The target was pantothenate kinase from Anoxybacillus.

Target sequence (possibly one domain of the protein): MANVVIYYQTKETEKTEEAIEFINNLIQQLETNYVIKGVFIDNLNERNEFYELLNSPLNEIDIIFLEKPLEDEFDKKLLFEVAKMENIHIKYFGQI

Starting nanobody (VHH), numbered sequentially along the chain: QLQLVESGGGLVQAGGSLRLSCTASGFGLIMGWFRQGPGKEREFVASILTFSGRTYYADSVKGRFTISRDNAKNTLYLQMNSLKSEDTAVYYCATAGFGIRLDGDSDSYDYWGKGTRVTVSS

In silico complex, binder last:
């Protein structure tokens, strides 16, 4: 099974407790098909965990899961370049 | 300022059982138990996702230890059965709220208790 990490940004009105519960359930859901290696959560308008993810050891990671495409153009470019360099596929856990 | 307080450590004979508790003033994404034996590095024991209850165990304790959480009391437990001398250690409760590696990497945990000592005599 593919090795994945999850990146999530909280919603404007979402309490930390709600985000944690959502992510706990998402991990359990995704573990049916993936090996979840890590989770990185930022509050809205924060980027610390995004940068921590990108600076972490990614050599065994196959997929980075996001909820939706990033809005910030610099963040997009950085994510894309790291993913290209590390041969990582970007996937979205939001609904189709 | 999340605070974690362990209790329940003590002296027990090999083959015996012991239950550790950890009370927390808050919670993170995952809660876990780590241990550090004499002259050894701190090692992962078990962890539990705070809300879904999904558990993870080190191979050395699978089938003998059970992690659980009482959400109403915000209390984490470690039931330790069939104890061996190699289980002798200081046991630490820990939690992480932001970035976490699910493979038991202790560097991913943000908040730590002071520890409770477990001694298993033969």
């Amino acid at each position: 099974m593919a090795n994945v990490v999850i990146y999530y940004q909280t919603k404007e009105t979402e309490k930390t407790e709600e985000a944690i519960e959502f992510i706990n359930n998402l991990i359990q859901q995704l573990e049916t098909n993936y090996v979840i290696k890590g989770v990185f959560i930022d509050n809205l308008n924060e980027r610390n965990e995004f940068y921590e993810l990108l600076n972490s050891p990614l050599n065994e990671i196959d997929i980075i899961f996001l909820e939706k495409p990033l809005e910030d153009e610099f963040d997009k470019k950085l994510l894309f370049e790291v993913a290209k360099m590390e041969n990582i596929h970007i996937k979205y856990f939001g609904q189709i | 300022q999340l605070q974690l307080v362990e209790s329940g450590g003590g002296l027990v004979q090999a083959g015996g059982s012991l239950r550790l508790s950890c009370t927390a003033s808050g919670f993170g994404l995952i809660m876990g138990w780590f241990r550090q034996g004499p002259g050894k590095e701190r090692e992962f024991v078990a962890s539990i996702l705070t809300f879904s209850g999904r558990t993870y165990y080190a191979d050395s304790v699978k089938g003998r230890f059970t992690i659980s959480r009482d959400n109403a009391k915000n209390t984490l437990y470690l039931q330790m059965n069939s104890l061996k001398s190699e289980d002798t250690a200081v046991y630490y409760c820990a939690t992480a709220g932001f970035g976490i590696r699910l493979d038991g990497d202790s560097d991913s945990y943000d908040y730590w208790g002071k520890g409770t000592r477990v001694t298993v005599s033969s």

All structures and binding effects described here were computed, not measured.

The first mutant changed the nanobody's Ile100 to Tyr. Ile100 made a backbone-to-backbone hydrogen bond with target Val39. The mutant ranked worse than the starting design, which remained the current lead. The model could not place it reliably on the target. Tyrosine has the same backbone groups as isoleucine, so the likely problem was fitting its larger side chain.

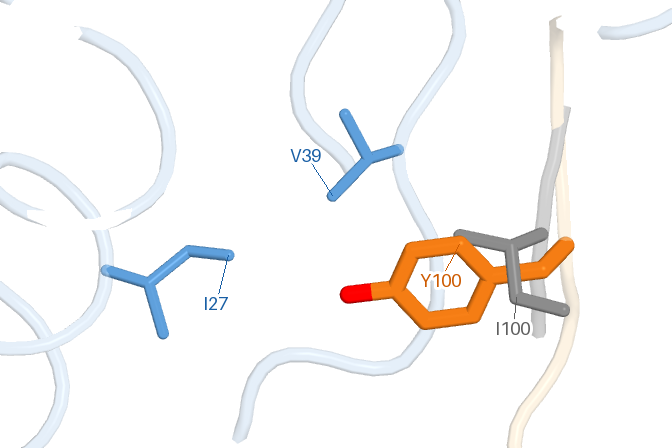
Ile100 to Tyr, with the old side chain in gray, the new one in orange, and target Ile27 and Val39 in blue. The close-ups each come from a single predicted structure, whose polar contacts are dashed; the text goes by what most predictions agree on, which may be fewer bonds.

The nanobody's Phe98, which rested against target Glu49, was changed to Leu. The mutation was predicted to be neutral and was not kept. Leu98 touched target Ile20 and Ile41 and formed a backbone hydrogen bond with the latter, perhaps an even trade for the old contact in this background.

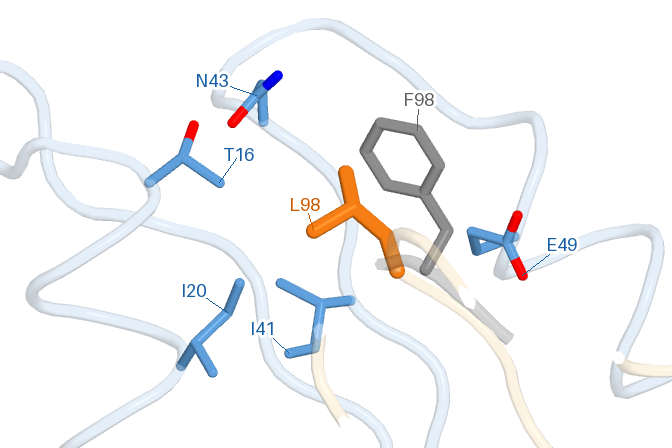
Phe98 to Leu, near target Thr16, Ile20, Ile41, Asn43 and Glu49.

Next came Leu102 to Phe. The leucine lay against target Ile27 and Ile36, and its backbone paired with that of target Lys37. This mutant was less likely to bind, by the model, and had no dependable pose. A rigid ring may have fitted the two isoleucines less well than leucine did.

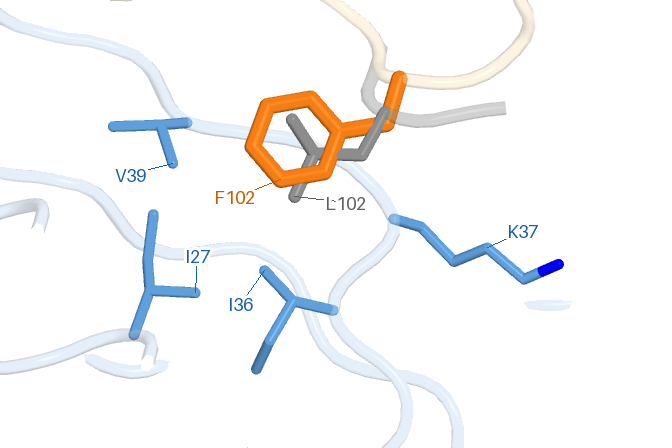
Leu102 to Phe, beside target Ile27, Ile36, Lys37 and Val39.

Leu49 to Ile altered a nanobody residue that packed against Asn24 and Ile27 on a target helix. The mutation was predicted to be severely damaging, and no reliable complex emerged. The two side chains are equal in size, so moving the branch closer to the backbone probably spoiled the local fit.

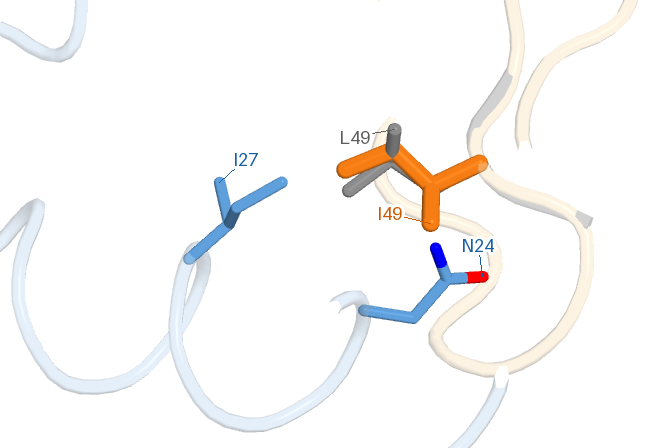
Leu49 to Ile, laid onto the earlier design's pose, with target Asn24 and Ile27.

The nanobody's Tyr56, hydrogen-bonded to target Glu31, was replaced with Phe. The mutant ranked worse, and its placement was uncertain. Phenylalanine keeps the ring but lacks the hydroxyl, which suggested that the bond to the glutamate mattered.

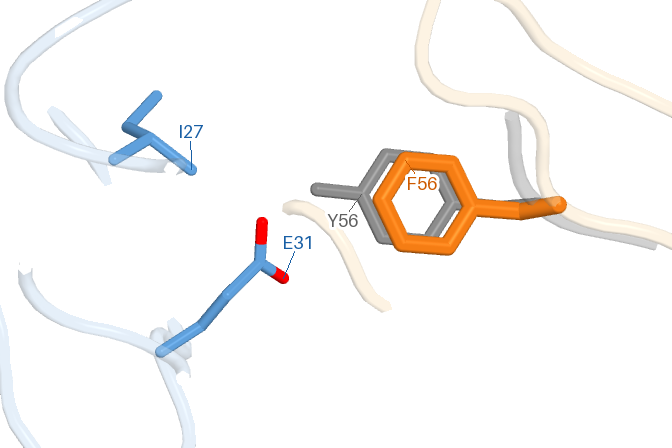
Tyr56 to Phe, with target Ile27 and Glu31.

Arg101 to Trp changed a residue that only grazed target Lys37, Gly38 and Pro57. It was predicted to be advantageous, and this mutant became the current lead. Trp101 packed against target Val5, Lys37, Gly38, Phe40, Leu53, Ser56, Leu58 and Ile61. Its neighbor Leu102 gained packing with target Lys37 and lost it with Ile27. The broad indole ring probably covered a largely hydrophobic patch that charged arginine had left unused.

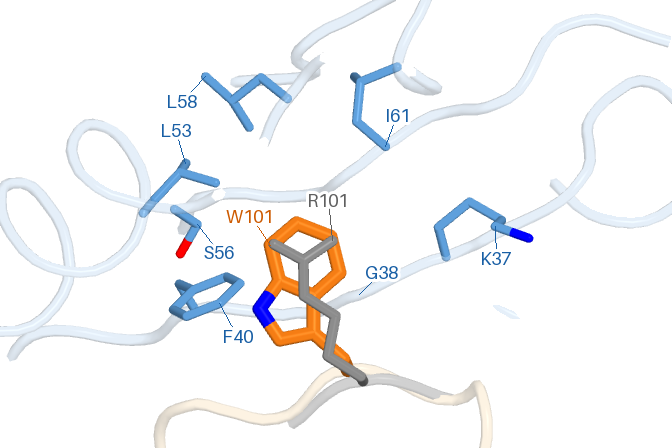
Arg101 to Trp, among target Lys37, Gly38, Phe40, Leu53, Ser56, Leu58 and Ile61.

That Trp101, seated on the patch around target Phe40, was then changed to Thr. The mutant ranked far worse than the current lead. It could not be positioned with confidence, plausibly because a small, polar side chain left most of the patch bare.

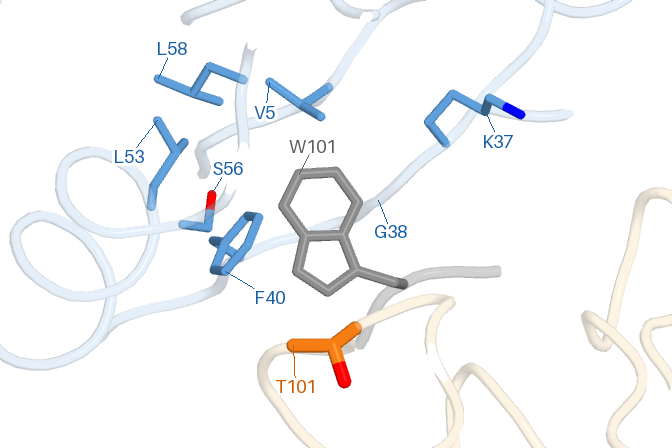
Trp101 to Thr, with target residues including Val5, Phe40, Leu53 and Leu58.

The nanobody's Phe51 was mutated to Ile. Its ring lay along target Glu17, Ile20, Glu21 and Asn24, and its backbone hydrogen-bonded to that asparagine. The model predicted a strongly deleterious effect and offered no trustworthy pose. A shorter, branched side chain probably could not reproduce the flat ring's fit along the helix.

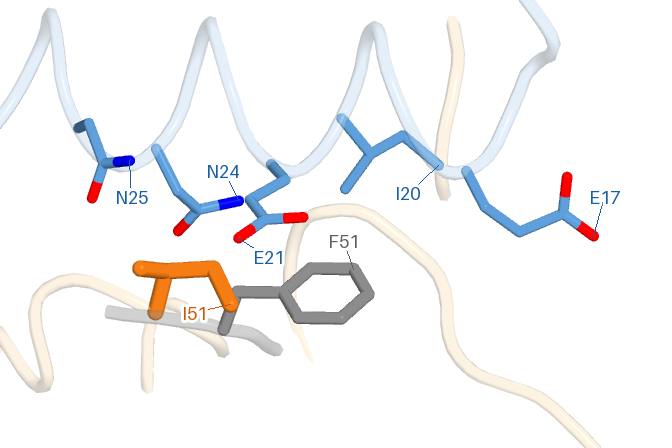
Phe51 to Ile, alongside target Glu17, Ile20, Glu21, Asn24 and Asn25.

Gly28 to Ala added a methyl group where the nanobody just brushed target Ile20. This mutant ranked worse. Ala28 made the same faint contact, while the nanobody's Ser52 lost its backbone hydrogen bond to target Asn24. Glycine may have allowed a loop shape that kept nearby residues in position.

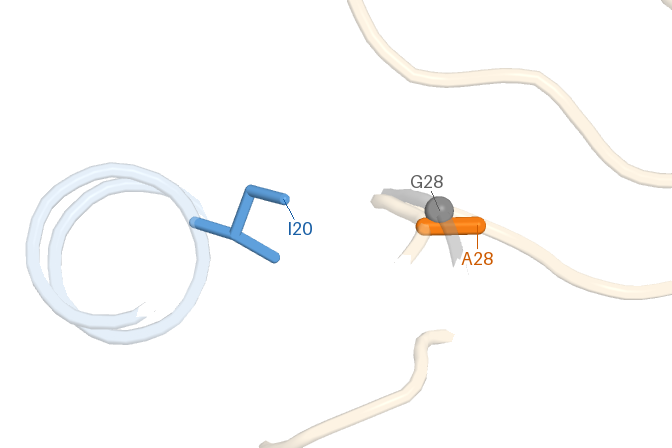
Gly28 to Ala, near target Ile20.

Phe27 to Tyr put a hydroxyl on a nanobody ring that leaned on target Glu17. It was predicted to be tolerated, with no clear gain, so the current lead kept Phe. Tyr27 only skimmed target Glu17 and Ile20, suggesting that close packing here contributed little.

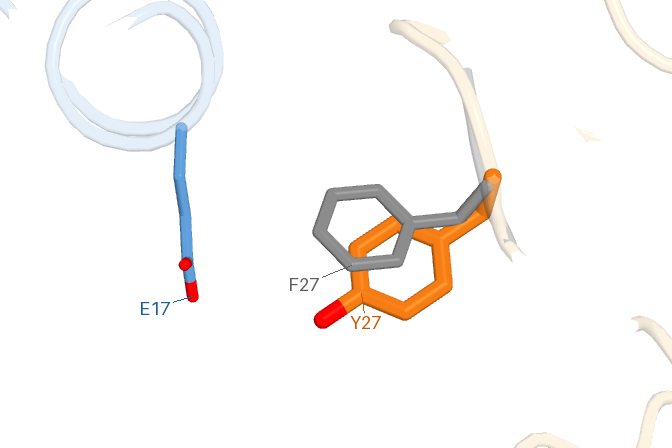
Phe27 to Tyr, beside target Glu17.

Tyr56, the nanobody's hydrogen-bond partner for target Glu31, was next changed to Thr. The mutation was predicted to be damaging. Thr56 had no consistent contact with the target. Together with the Phe mutant, this implied that the position needed both a hydroxyl and the length to deliver it.

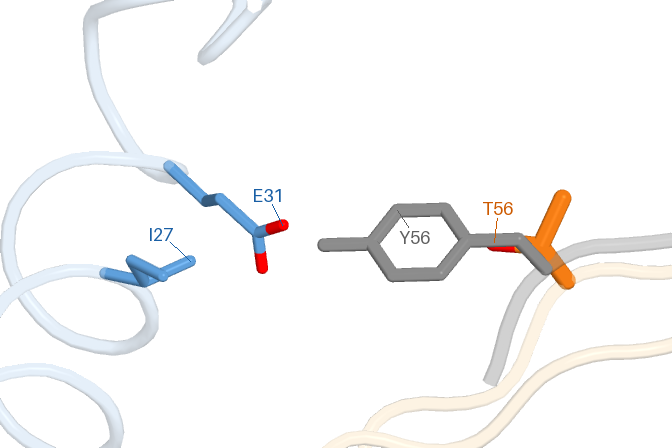
Tyr56 to Thr, with target Ile27 and Glu31.

Ile100 to Val shortened the nanobody residue whose backbone paired with target Val39. The mutant ranked better and became the current lead, now carrying Val100 and Trp101. The backbone hydrogen bond was retained, and the contacts did not explain the gain. Valine may have kept isoleucine's preference for an extended backbone while fitting more easily.

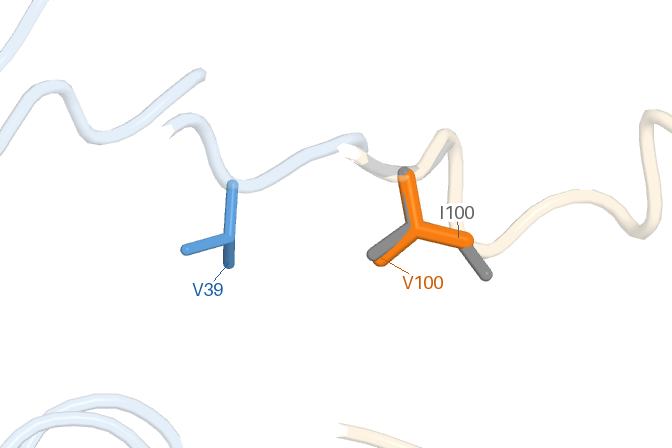
Ile100 to Val, next to target Val39.

Phe51 to Trp enlarged the ring that touched target Ile20, Glu21 and Asn24, at a position whose backbone also bonded to Asn24. By the model, this mutant was far less likely to bind, and its pose was unresolved. Since Ile had also fared badly, the site appeared to need phenylalanine's particular size and shape.

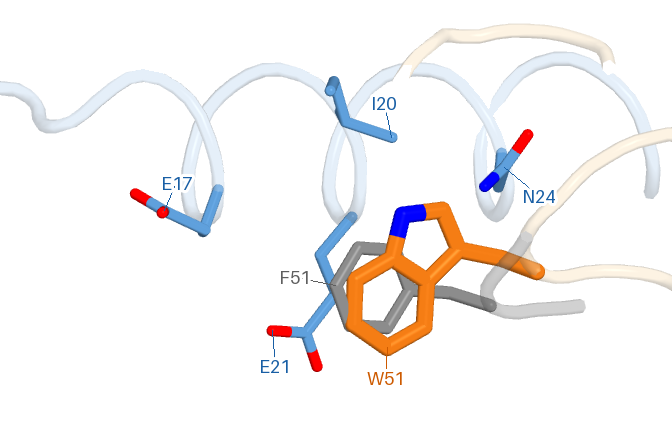
Phe51 to Trp, alongside target Glu17, Ile20, Glu21 and Asn24.

The nanobody's Trp101, whose contacts included target Val5, Phe40, Leu53 and Ile61, was changed to Leu. The prediction was a severely deleterious effect, with no well-defined complex. Hydrophobicity alone seemed insufficient without the wide, flat face of the indole.

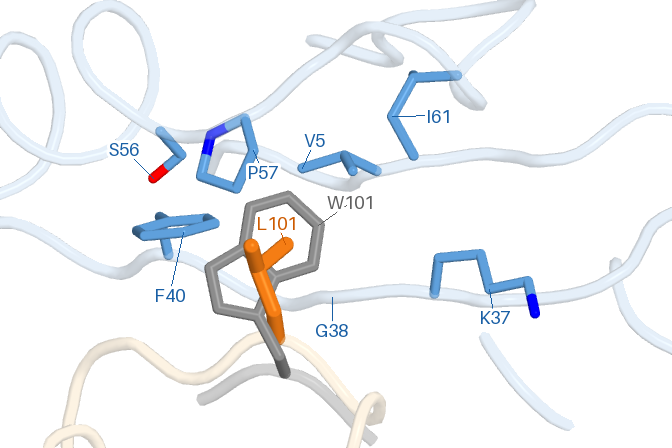
Trp101 to Leu, with target residues including Val5, Phe40, Pro57 and Ile61.

Leu29 to Asn replaced a residue that packed against target Ile20, Ile23 and Val39 and bonded through its backbone to target Asn24. The mutant ranked far worse, and the model found no convincing placement. Burying a polar amide among those nonpolar side chains was probably costly.

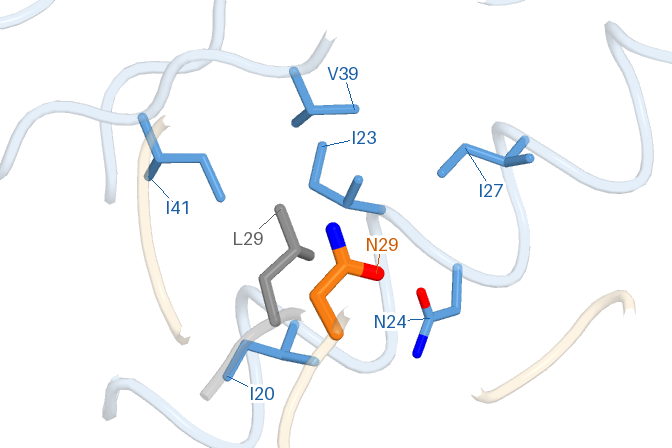
Leu29 to Asn, among target Ile20, Ile23, Asn24, Ile27, Val39 and Ile41.

Trp101 to Thr was then tried in the Val100 background, where the tryptophan still covered the patch around target Phe40. It was again predicted to be highly damaging and gave no reliable pose. Valine next door apparently could not compensate for losing the ring.

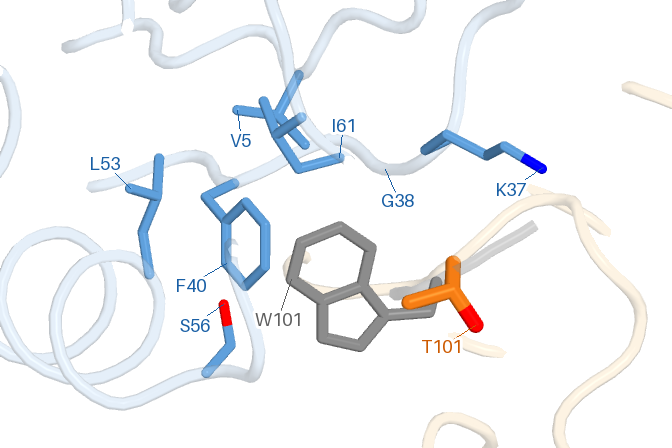
Trp101 to Thr, with target residues including Val5, Phe40, Leu53 and Ile61.

The nanobody's Val100, joined backbone to backbone with target Val39, was mutated to Met. This mutant ranked far worse. Met100 kept the hydrogen bond, so the contacts again offered no explanation. Taken together, the Tyr, Ile, Val and Met variants suggested a preference for a compact side chain branched close to the backbone.

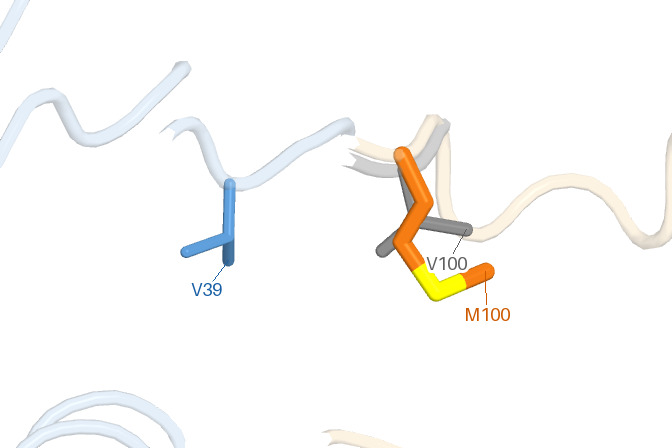
Val100 to Met, next to target Val39.

Trp101 to Tyr exchanged one aromatic for another on the patch that included target Phe40, Leu53, Leu58 and Ile61. The mutation was predicted to be strongly deleterious. Tyr101 still touched target Val5, Lys37, Gly38, Phe40 and Ser56, and hydrogen-bonded to the serine, but no longer reached Leu53, Leu58 or Ile61. Elsewhere in the nanobody, Asp103 gained a salt bridge to target Lys37, and Leu29 lost its backbone bond to target Asn24. The new polar contacts apparently could not replace the lost hydrophobic packing.

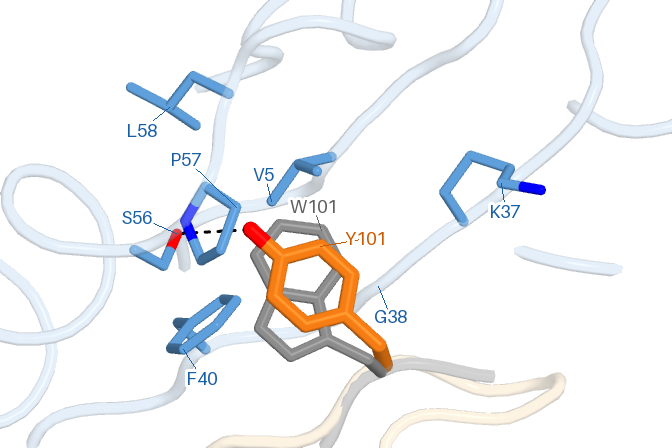
Trp101 to Tyr, with target residues including Val5, Lys37, Phe40 and Ser56.

Phe98 to Leu was revisited with Val100 and Trp101 in place. Here Phe98 touched target Thr16, Ile41 and Glu49, and its backbone paired with that of Ile41. The mutation was predicted to be beneficial and was kept in the current lead. Leu98 held the contacts with target Ile41 and Glu49 and exchanged Thr16 for Ile20. The nanobody's Trp101 gained a hydrogen bond to target Ser56, while its Phe27 and Leu29 lost packing with target Ile20 and Ile23, respectively. Leucine may have nestled better between the isoleucines, although its earlier neutral result suggested that the benefit depended on the surrounding residues.

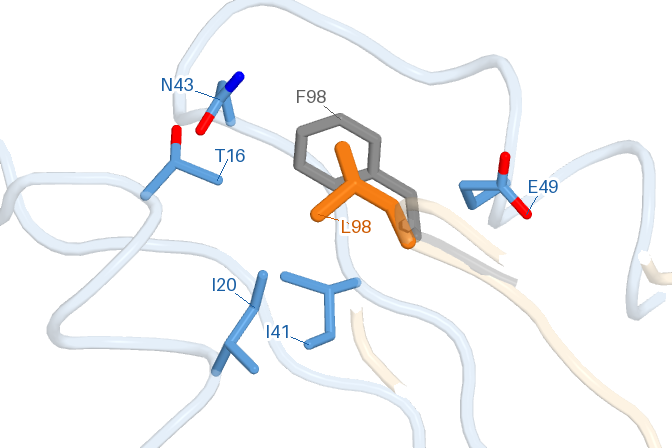
Phe98 to Leu, near target Thr16, Ile20, Ile41, Asn43 and Glu49.

The best design overall combined Phe98 to Leu, Ile100 to Val and Arg101 to Trp. It ranked far better than the start, and its interface was predicted with confidence.

Final nanobody: QLQLVESGGGLVQAGGSLRLSCTASGFGLIMGWFRQGPGKEREFVASILTFSGRTYYADSVKGRFTISRDNAKNTLYLQMNSLKSEDTAVYYCATAGLGVWLDGDSDSYDYWGKGTRVTVSS

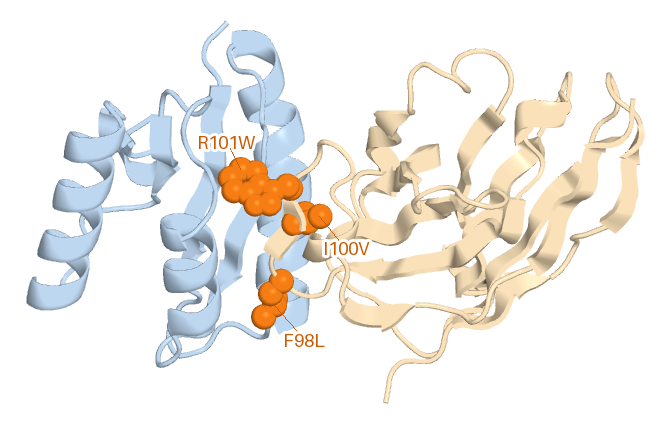
The final complex, with the target in pale blue, the nanobody in pale orange, and the side chains that differ from the start as orange spheres.

The predictions favored a binder that engaged both a strand and a helix of this target. Along the strand and its adjoining loop, nanobody positions 98, 100 and 102 made backbone hydrogen bonds with target Ile41, Val39 and Lys37. Leucine was preferred at 102, compact valine at 100, and leucine at 98 once its neighbors had changed. Position 101 called for tryptophan, the only residue tried that was modelled reaching across the hydrophobic patch to target Leu53, Leu58 and Ile61.

On the helix, the favored design surrounded target Asn24 with backbone hydrogen bonds from nanobody residues 29, 50, 51 and 52. It used leucine at 29 and 49 and phenylalanine at 51 for packing, kept glycine at 28, and met target Glu31 with Arg54 and the hydroxyl of Tyr56. Position 27 accepted either Phe or Tyr. The predictions argued against extra bulk at 28, 51, 100 or 102, isoleucine at 49 or 51, a polar residue at 29, losing the hydroxyl or the reach at 56, and anything smaller than tryptophan at 101.